Mutating a nanobody against the lipoprotein Blc

The target is the bacterial outer membrane lipoprotein Blc.

Target sequence: MKVILMILAAVMSTSCATTEFSKTVDYVDINRFMKKWYVIAGRLTFMESGAYNAVEVYTWNNQEDRIDIDFTLIKDSFEGKKKSIPQKGWIENTQTNAHWKVSPFWPLKFNYLVIDLAEDYSWTVIGVPGQEWIWIMSADWKMNDETLNMIIKRVSEMGYSVENIKRVPQQW

Starting nanobody, numbered sequentially rather than by an antibody scheme: QVQLVESGGGLVQAEGSLRLSCLVSGDIRGVIEMGWYRQAPGKQREFVARIYIPGKLEYADSVRGRFTISKDNSKKTLYLQMGSLQPEDTAVYYCRLGGFSDYWGQGTQVTVSS

Backbone model:
Amino acid sequence: MKVILMILAAVMSTSCATTEFSKTVDYVDINRFMKKWYVIAGRLTFMESGAYNAVEVYTWNNQEDRIDIDFTLIKDSFEGKKKSIPQKGWIENTQTNAHWKVSPFWPLKFNYLVIDLAEDYSWTVIGVPGQEWIWIMSADWKMNDETLNMIIKRVSEMGYSVENIKRVPQQW
Amino acid sequence: QVQLVESGGGLVQAEGSLRLSCLVSGDIRGVIEMGWYRQAPGKQREFVARIYIPGKLEYADSVRGRFTISKDNSKKTLYLQMGSLQPEDTAVYYCRLGGFSDYWGQGTQVTVSS
Repeated sequence: MKVILMILAAVMSTSCATTEFSKTVDYVDINRFMKKWYVIAGRLTFMESGAYNAVEVYTWNNQEDRIDIDFTLIKDSFEGKKKSIPQKGWIENTQTNAHWKVSPFWPLKFNYLVIDLAEDYSWTVIGVPGQEWIWIMSADWKMNDETLNMIIKRVSEMGYSVENIKRVPQQW
Repeated sequence: QVQLVESGGGLVQAEGSLRLSCLVSGDIRGVIEMGWYRQAPGKQREFVARIYIPGKLEYADSVRGRFTISKDNSKKTLYLQMGSLQPEDTAVYYCRLGGFSDYWGQGTQVTVSS
């Protein structure tokens, strides 16, 4: 007599999954992206709090095959103390050029994602997988509210958190 | 100041090979392309090959499949490996760095005998 043991397989549906934001633009022309970017608005890091005139300048370093990042800001008012945060970037995905590893100092590295980019490279949106931070940047230090609101709407529709995005004052 | 010194030219038989070198000195931050151009007697200087940031390789149609551009950052050297050489490849070959500024070497002669 063969006894067939029926194993009851319980399929437990767990909704507990860790999801990181991973979307980027399909392609970034690095030459066009290596320029001065004014930070118009964002949810910035603690080290960037109180930023006025925040500017990122990207330069390709042909000797080291990396991006040299010169990030500067004025603290707490336009008459405040200038702060410089030099950083290094390496392209992680060479097919898109839209995912970098960025290091402000050894051994820290974070993922830098180009999540949106104007066709004419007039503005861009930078995010991170955890969505803690966002930088909305422009080639021109002036951006009207209509354009900024359009960009924020695009980012929200991608599923990236747009909570507590604040303008960075720019006067040049 | 940036300086470019080409070497490796010479006389070679048709179907032969040569490797050109370009030794780069100075600060090349901001350079967006590194490449080779050539000028045959009585002709205008023409594009041969380049490395465009962050590493895209581009070739003139006349050399595609025969020439290979590369670089070695540790030796600060740009290379042009030239294979299946023909008499039409006879020219002075120039190294160029392009970007915010434009830098040219003095050139090296390549002569391909039939």

All structures and outcomes are computed, not measured, with each mutation's effect inferred from how a model rates the predicted interface.

Q: What do p.Gly30Leu and p.Ile32Lys in the binder's CDR1 loop do, together with p.Pro54Asn in CDR2?

A: The variant ranks lower, so the starting design remains the parent, on which the next step builds. Neither design is placed reliably on the target, leaving no contacts to explain the difference.

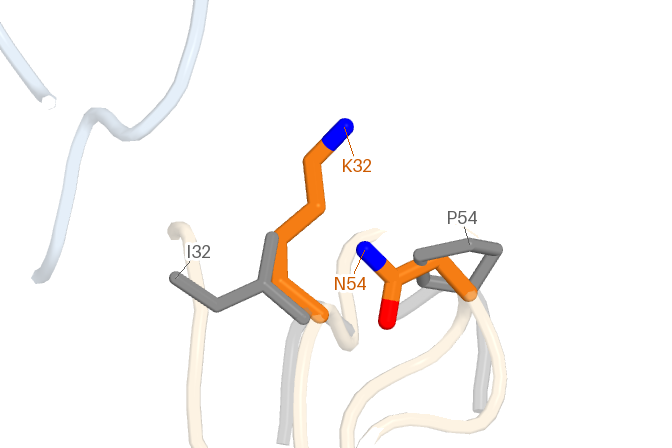
Close-up of p.Pro54Asn and p.Ile32Lys with the old binder overlaid on the new pose, old side chains gray and new ones orange; target residues, blue elsewhere, are too distant to draw. These views use one predicted model apiece and draw its polar contacts as dashes; the discussion ignores those that don't recur across predictions.

Q: How does p.Ile53Pro in CDR2 fare?

A: It is predicted to be beneficial and is carried forward. The design now has a credible pose, with Pro53 resting against the target's Ile30, in a helix, and Trp60, in a strand. Proline's compact, nonpolar ring suits such hydrophobic neighbors, and its restricted backbone may also steady the loop.

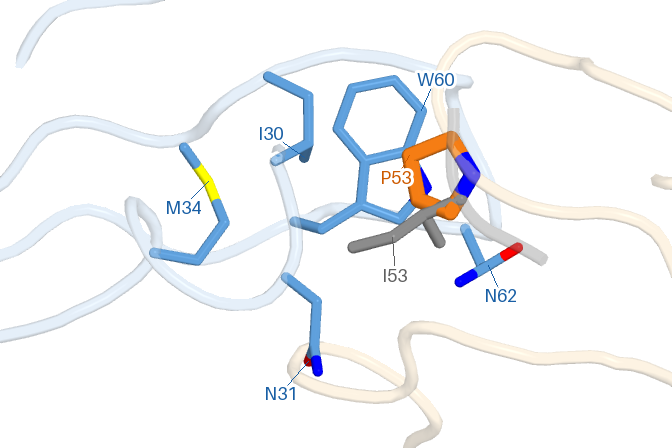
The p.Ile53Pro site with the target's Ile30, Asn31, Met34, Trp60 and Asn62.

Q: What about p.Phe100Asn in CDR3?

A: This ranks higher and becomes the parent. Phe100 only grazes the target's Met34, and the smaller, polar Asn100 has no consistent target contact. The aromatic ring appears dispensable, but the contacts do not explain the gain.

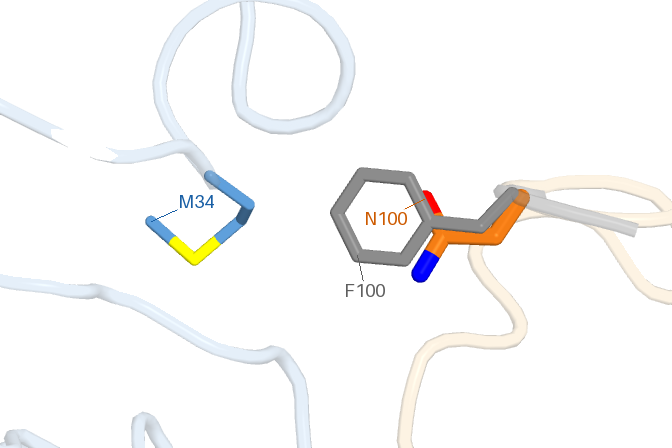
The p.Phe100Asn site with the target's Met34.

Q: What happens when p.Ile28Thr in CDR1 is paired with p.Tyr52Gln in CDR2?

A: The pair is predicted to be beneficial, and both are kept. Ile28 lies against the target's loop residues Asn62 and Gln63, which the smaller Thr28 merely brushes. Gln52 comes into faint contact with the target's Asn31, whereas Tyr52 has no regular partner.

Elsewhere, binder Pro54 gains packing on target Asn97. The binder loses Arg29's packing on target Asn61, Val31's backbone hydrogen bond to target Asn62, and Ile32's packing on target Trp60. This mixed picture does not clearly account for the improvement, and neither mutation can be credited alone.

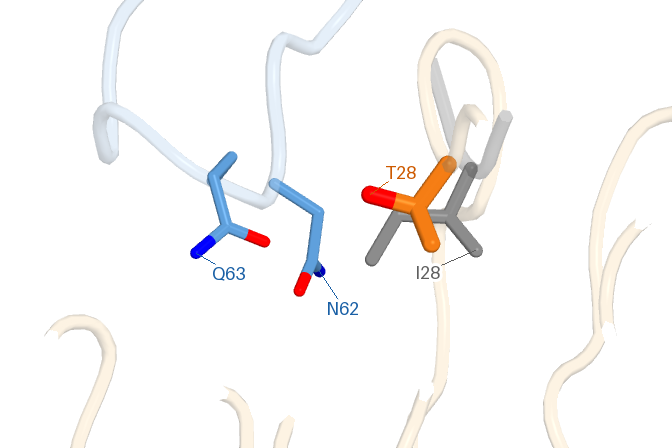
The p.Ile28Thr site with the target's Asn62 and Gln63.

Q: How do p.Arg29His in CDR1 and p.Pro53Met and p.Lys56Trp in CDR2 affect the design?

A: It ranks far lower, and the parent stands. The model can no longer place the binder with confidence. In the parent, Arg29 skims the target's Thr59, Trp60, Asn61 and Asp68, and Lys56 skims its Tyr27, while Pro53 sits firmly on its Ile30 and Trp60. Trading that ring for flexible methionine is a plausible cause, though the other two mutations, each removing a positive charge, could contribute.

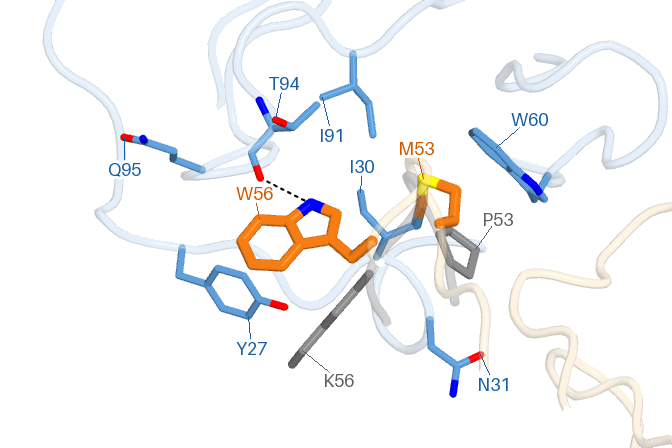
The p.Pro53Met and p.Lys56Trp sites with the target's Tyr27, Ile30, Asn31, Trp60, Ile91, Thr94 and Gln95.

Q: What comes of p.Thr28Leu with p.Ile32Val, both in CDR1?

A: Together they are predicted to be neutral and are not adopted. Leu28 stays marginal, brushing the target's Trp60 and Asn62 instead of Asn62 and Gln63. Val32 keeps isoleucine's packing on target Asn31 and adds Trp60. The binder's Val31 backbone and framework Lys71 also gain hydrogen bonds to target Asn62, so extra contacts need not raise the ranking.

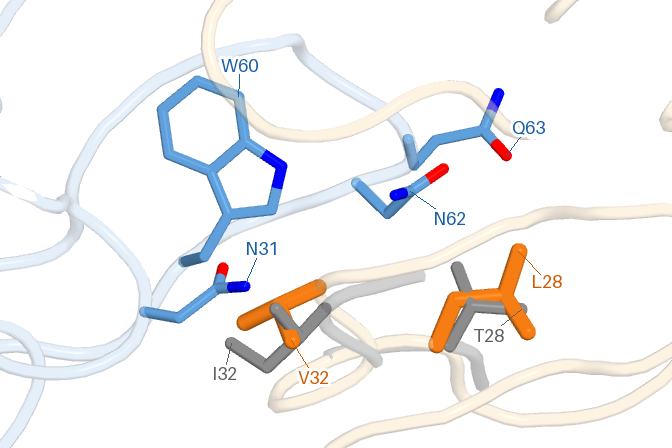
The p.Ile32Val and p.Thr28Leu sites with the target's Asn31, Trp60, Asn62 and Gln63.

Q: And two aromatic substitutions in CDR1, p.Arg29Phe and p.Met34Trp?

A: They are predicted to be strongly deleterious and are dropped. Phe29 gives up arginine's light contacts with the target's Thr59, Trp60, Asn61 and Asp68. The binder's Met34 packs against target Asn62, which Trp34 hardly reaches.

Binder Thr28 and Val31 gain hydrogen bonds to that asparagine, but the backbone-to-backbone hydrogen bond between binder Gly30 and target Trp60 disappears. One or both bulky rings may shift CDR1 off the target strand, at a cost the new bonds do not repay.

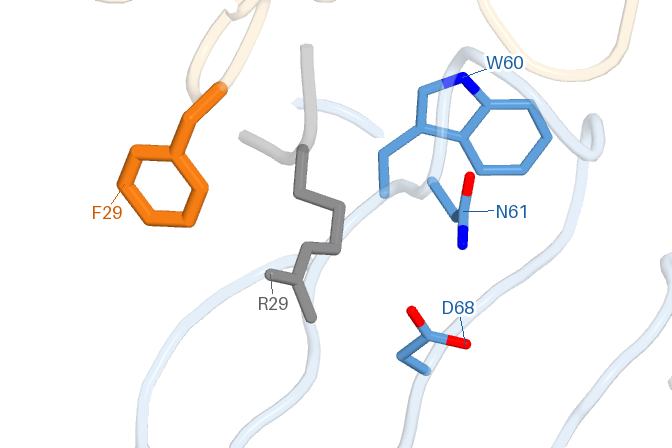
The p.Arg29Phe site with the target's Trp60, Asn61 and Asp68.

Q: What does p.Ile32Phe do by itself?

A: The ranking is about the same, and the parent keeps Ile32. Like isoleucine, Phe32 lies against the target's Asn31, and it also reaches the target's Met34 and Trp60, while binder Arg29 regains packing on target Asn61. This CDR1 position seems to have room for a larger hydrophobic side chain without rewarding it.

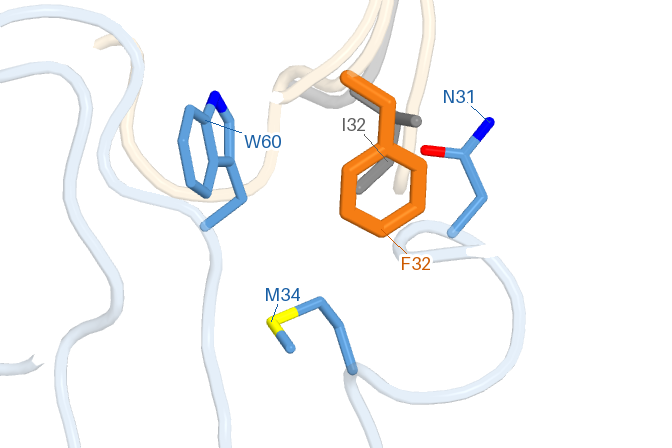
The p.Ile32Phe site with the target's Asn31, Met34 and Trp60.

Q: What follows from combining p.Val31Ile in CDR1, p.Pro54Gln and p.Gly55Arg in CDR2, and p.Asp102Glu in CDR3?

A: The design ranks far higher, and all four enter the parent. Pro54 packs on the target's Ile91, Thr94 and Asn97 but cannot donate a hydrogen bond. Gln54 packs on Trp90, Ile91 and Thr94 and hydrogen-bonds to the backbone of the target's Asp65 and Ile91. Where Gly55 has no lasting contact, Arg55 forms a salt bridge with that same Asp65.

Ile31 touches target Trp60 and Asn62 only lightly, replacing valine's closer contact with Asn62, and neither residue at binder position 102 holds a target contact. Binder Ile32 gains packing on target Ile30 and Trp60, and binder Lys56 on target Thr94. The new polar bonds in CDR2 are the likeliest source of the gain, although no mutation is tested alone.

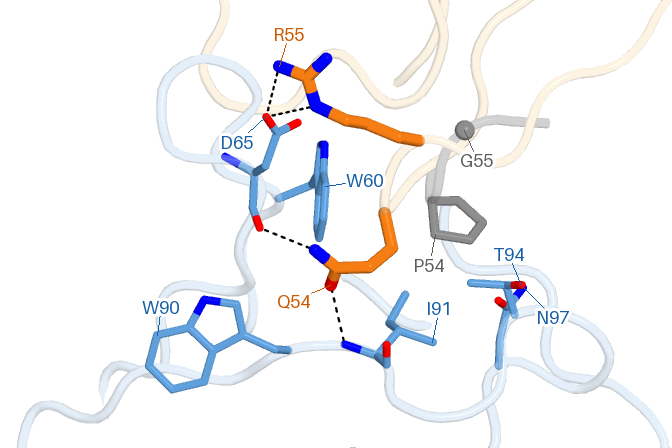
The p.Pro54Gln and p.Gly55Arg sites with the target's Trp60, Asp65, Trp90, Ile91, Thr94 and Asn97.

Q: What is the effect of p.Lys56Arg in CDR2?

A: It is predicted to be strongly deleterious here, so Lys56 stays. Lysine packs against the target's loop residue Thr94 and hydrogen-bonds to its backbone, while Arg56 only grazes target Tyr27. Binder Gln54 also loses its packing on target Trp90 and its bond to Ile91. The charge is unchanged, which suggests that in this parent the broader arginine tip unsettles how CDR2 sits.

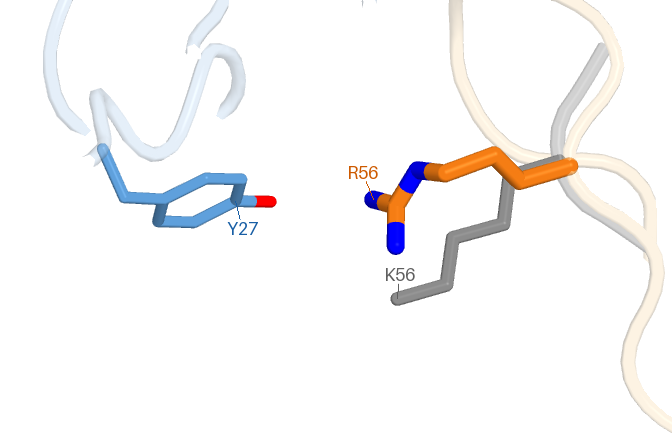
The p.Lys56Arg site with the target's Tyr27, the old binder overlaid on the new pose.

Q: How does p.Lys56Arg behave alongside p.Ile32Val in CDR1 and p.Ser101Thr in CDR3?

A: This variant ranks far lower than the parent and is set aside. Arg56 hydrogen-bonds to target Tyr27 instead of Thr94, and binder Gln54 again loses target Trp90 and its bond to Ile91. Val32 retains target Asn31 but not Ile30 or Trp60, and binder Lys71 loses a hydrogen bond to target Asn62. Neither Ser101 nor Thr101 engages the target steadily. The repeated CDR2 losses suggest the same disturbance as in the previous step.

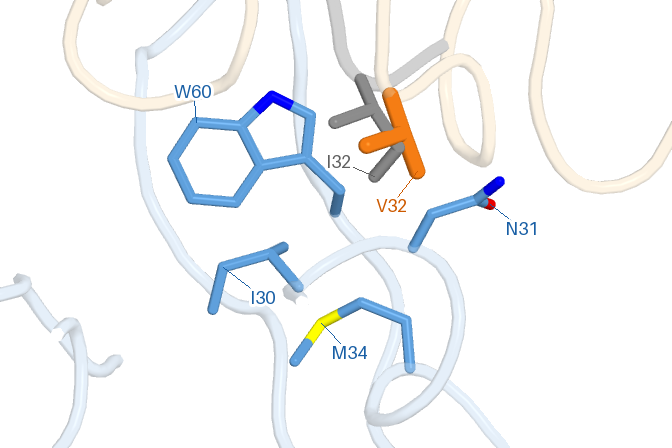
The p.Ile32Val site with the target's Ile30, Asn31, Met34 and Trp60.

Q: What do p.Ile31Val in CDR1 and p.Pro53Ile, p.Gln54Ile and p.Arg55Gly in CDR2 produce?

A: The set is predicted to be strongly deleterious and is discarded. No dependable pose remains. Ile31 has only slight contacts to lose, but the CDR2 mutations remove the proline on target Ile30 and Trp60, the glutamine bonded to the target backbone, and the arginine paired with target Asp65. Isoleucine and glycine side chains cannot supply those polar bonds, which probably contributes to the fall.

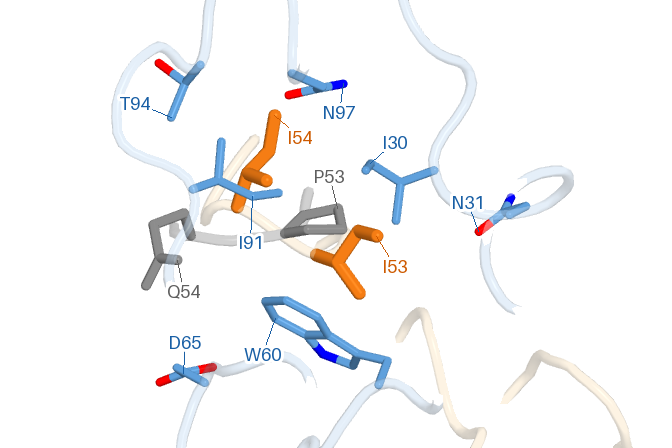
The p.Gln54Ile and p.Pro53Ile sites with the target's Ile30, Asn31, Trp60, Asp65, Ile91, Thr94 and Asn97.

Q: What about p.Gly30Asn and p.Ile31Pro in CDR1 with p.Gln54His and p.Arg55Ser in CDR2?

A: The result ranks far lower, leaving the parent in place. Its pose is uncertain, so explanations are tentative. Replacing flexible Gly30 and putting proline beside it may distort the backbone that bonds to target Trp60. Histidine may not reproduce glutamine's hydrogen-bond geometry, and short, uncharged serine cannot form a salt bridge with target Asp65.

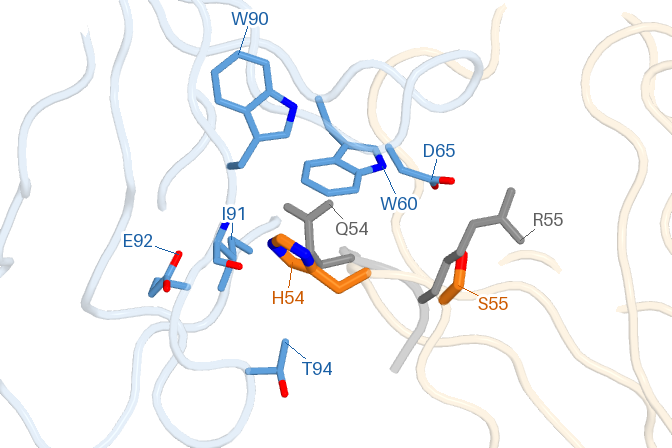
The p.Gln54His and p.Arg55Ser sites with the target's Trp60, Asp65, Trp90, Ile91, Glu92 and Thr94.

Q: What happens with p.Ile32Val in CDR1 plus p.Gln52Leu and p.Lys56Arg in CDR2?

A: The combination is predicted to be beneficial and becomes the parent. This time Arg56 preserves lysine's packing and hydrogen bond at target Thr94, and binder Gln54 keeps its partners. Val32 packs on target Asn31 and Trp60, giving up Ile30, and binder Thr28 settles against target Asn62.

Neither Gln52 nor Leu52 has a stable target contact. Yet leucine is absent from both earlier Arg56 variants, so it may shape CDR2 in a way that accommodates arginine. That remains an inference, since p.Gln52Leu is not tested alone.

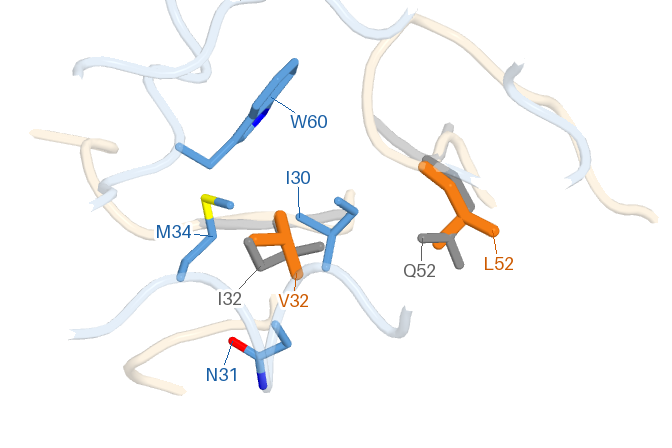
The p.Ile32Val and p.Gln52Leu sites with the target's Ile30, Asn31, Met34 and Trp60.

Q: How do p.Arg29Gln, p.Ile31Arg and p.Met34Tyr in CDR1 fare with p.Arg56Ile in CDR2?

A: They rank far lower and are not kept. The model finds no trustworthy pose. In the parent, Arg29 packs on target Thr59, Ile31 brushes target Trp60 and Asn62, and binder Met34 brushes that asparagine. Larger residues at binder positions 31 and 34 may crowd this area, and isoleucine's side chain cannot replace Arg56's hydrogen bond to target Thr94. These effects cannot be separated.

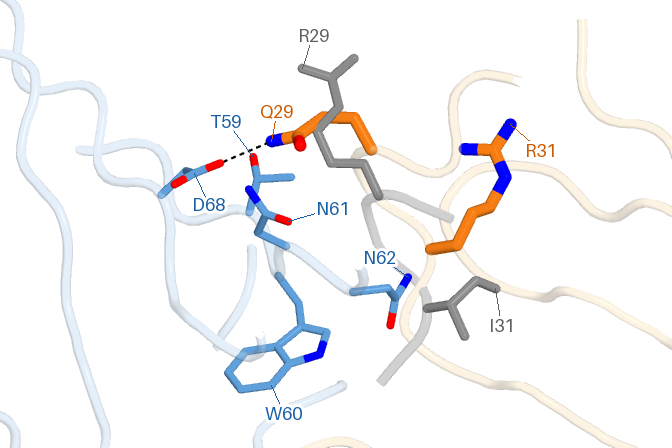
The p.Arg29Gln and p.Ile31Arg sites with the target's Thr59, Trp60, Asn61, Asn62 and Asp68.

Q: Which design is best overall?

A: The parent established by p.Ile32Val, p.Gln52Leu and p.Lys56Arg ranks far higher than the start and has a confidently predicted interface. It also carries p.Ile28Thr, p.Val31Ile, p.Ile53Pro, p.Pro54Gln, p.Gly55Arg, p.Phe100Asn and p.Asp102Glu.

Final sequence: QVQLVESGGGLVQAEGSLRLSCLVSGDTRGIVEMGWYRQAPGKQREFVARILPQRRLEYADSVRGRFTISKDNSKKTLYLQMGSLQPEDTAVYYCRLGGNSEYWGQGTQVTVSS

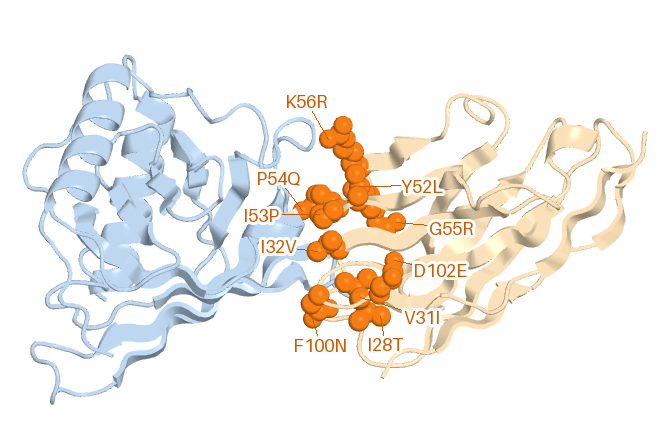
The whole final complex, with the target pale blue, the binder pale orange and side chains that differ from the start as orange spheres.

Q: What does this target want from a binder?

A: In CDR2, the predictions favor proline at 53 against the target's Ile30 and Trp60, glutamine at 54 bonding to the backbone of its Asp65 and Ile91, and arginine at 55 pairing with Asp65. Position 56 suits a long, basic side chain that reaches target Thr94: lysine, or arginine in the background containing Leu52 and Val32.

In CDR1, they favor Gly30 bonded to the target's Trp60 backbone, a hydrophobic residue at 32 against target Asn31 and Trp60, and Thr28 and Arg29 resting on target Asn62 and Thr59, respectively. The binder's unmutated framework also takes part, with Lys71 bonding to target Asn62 and Asp65, and Asn73 to target Gln63 and Asp65. CDR3 contributes a backbone hydrogen bond from Gly99 to target Asn31.

The predictions disfavor combinations that replace the binder's Arg29, Gly30, Pro53 or the Gln54 and Arg55 pair, or put a bulky aromatic at binder position 34, though these warnings all come from mutations made in groups. Even a swap that keeps the charge is best avoided when it pulls CDR2 away from the target's Trp90, Ile91 and Thr94.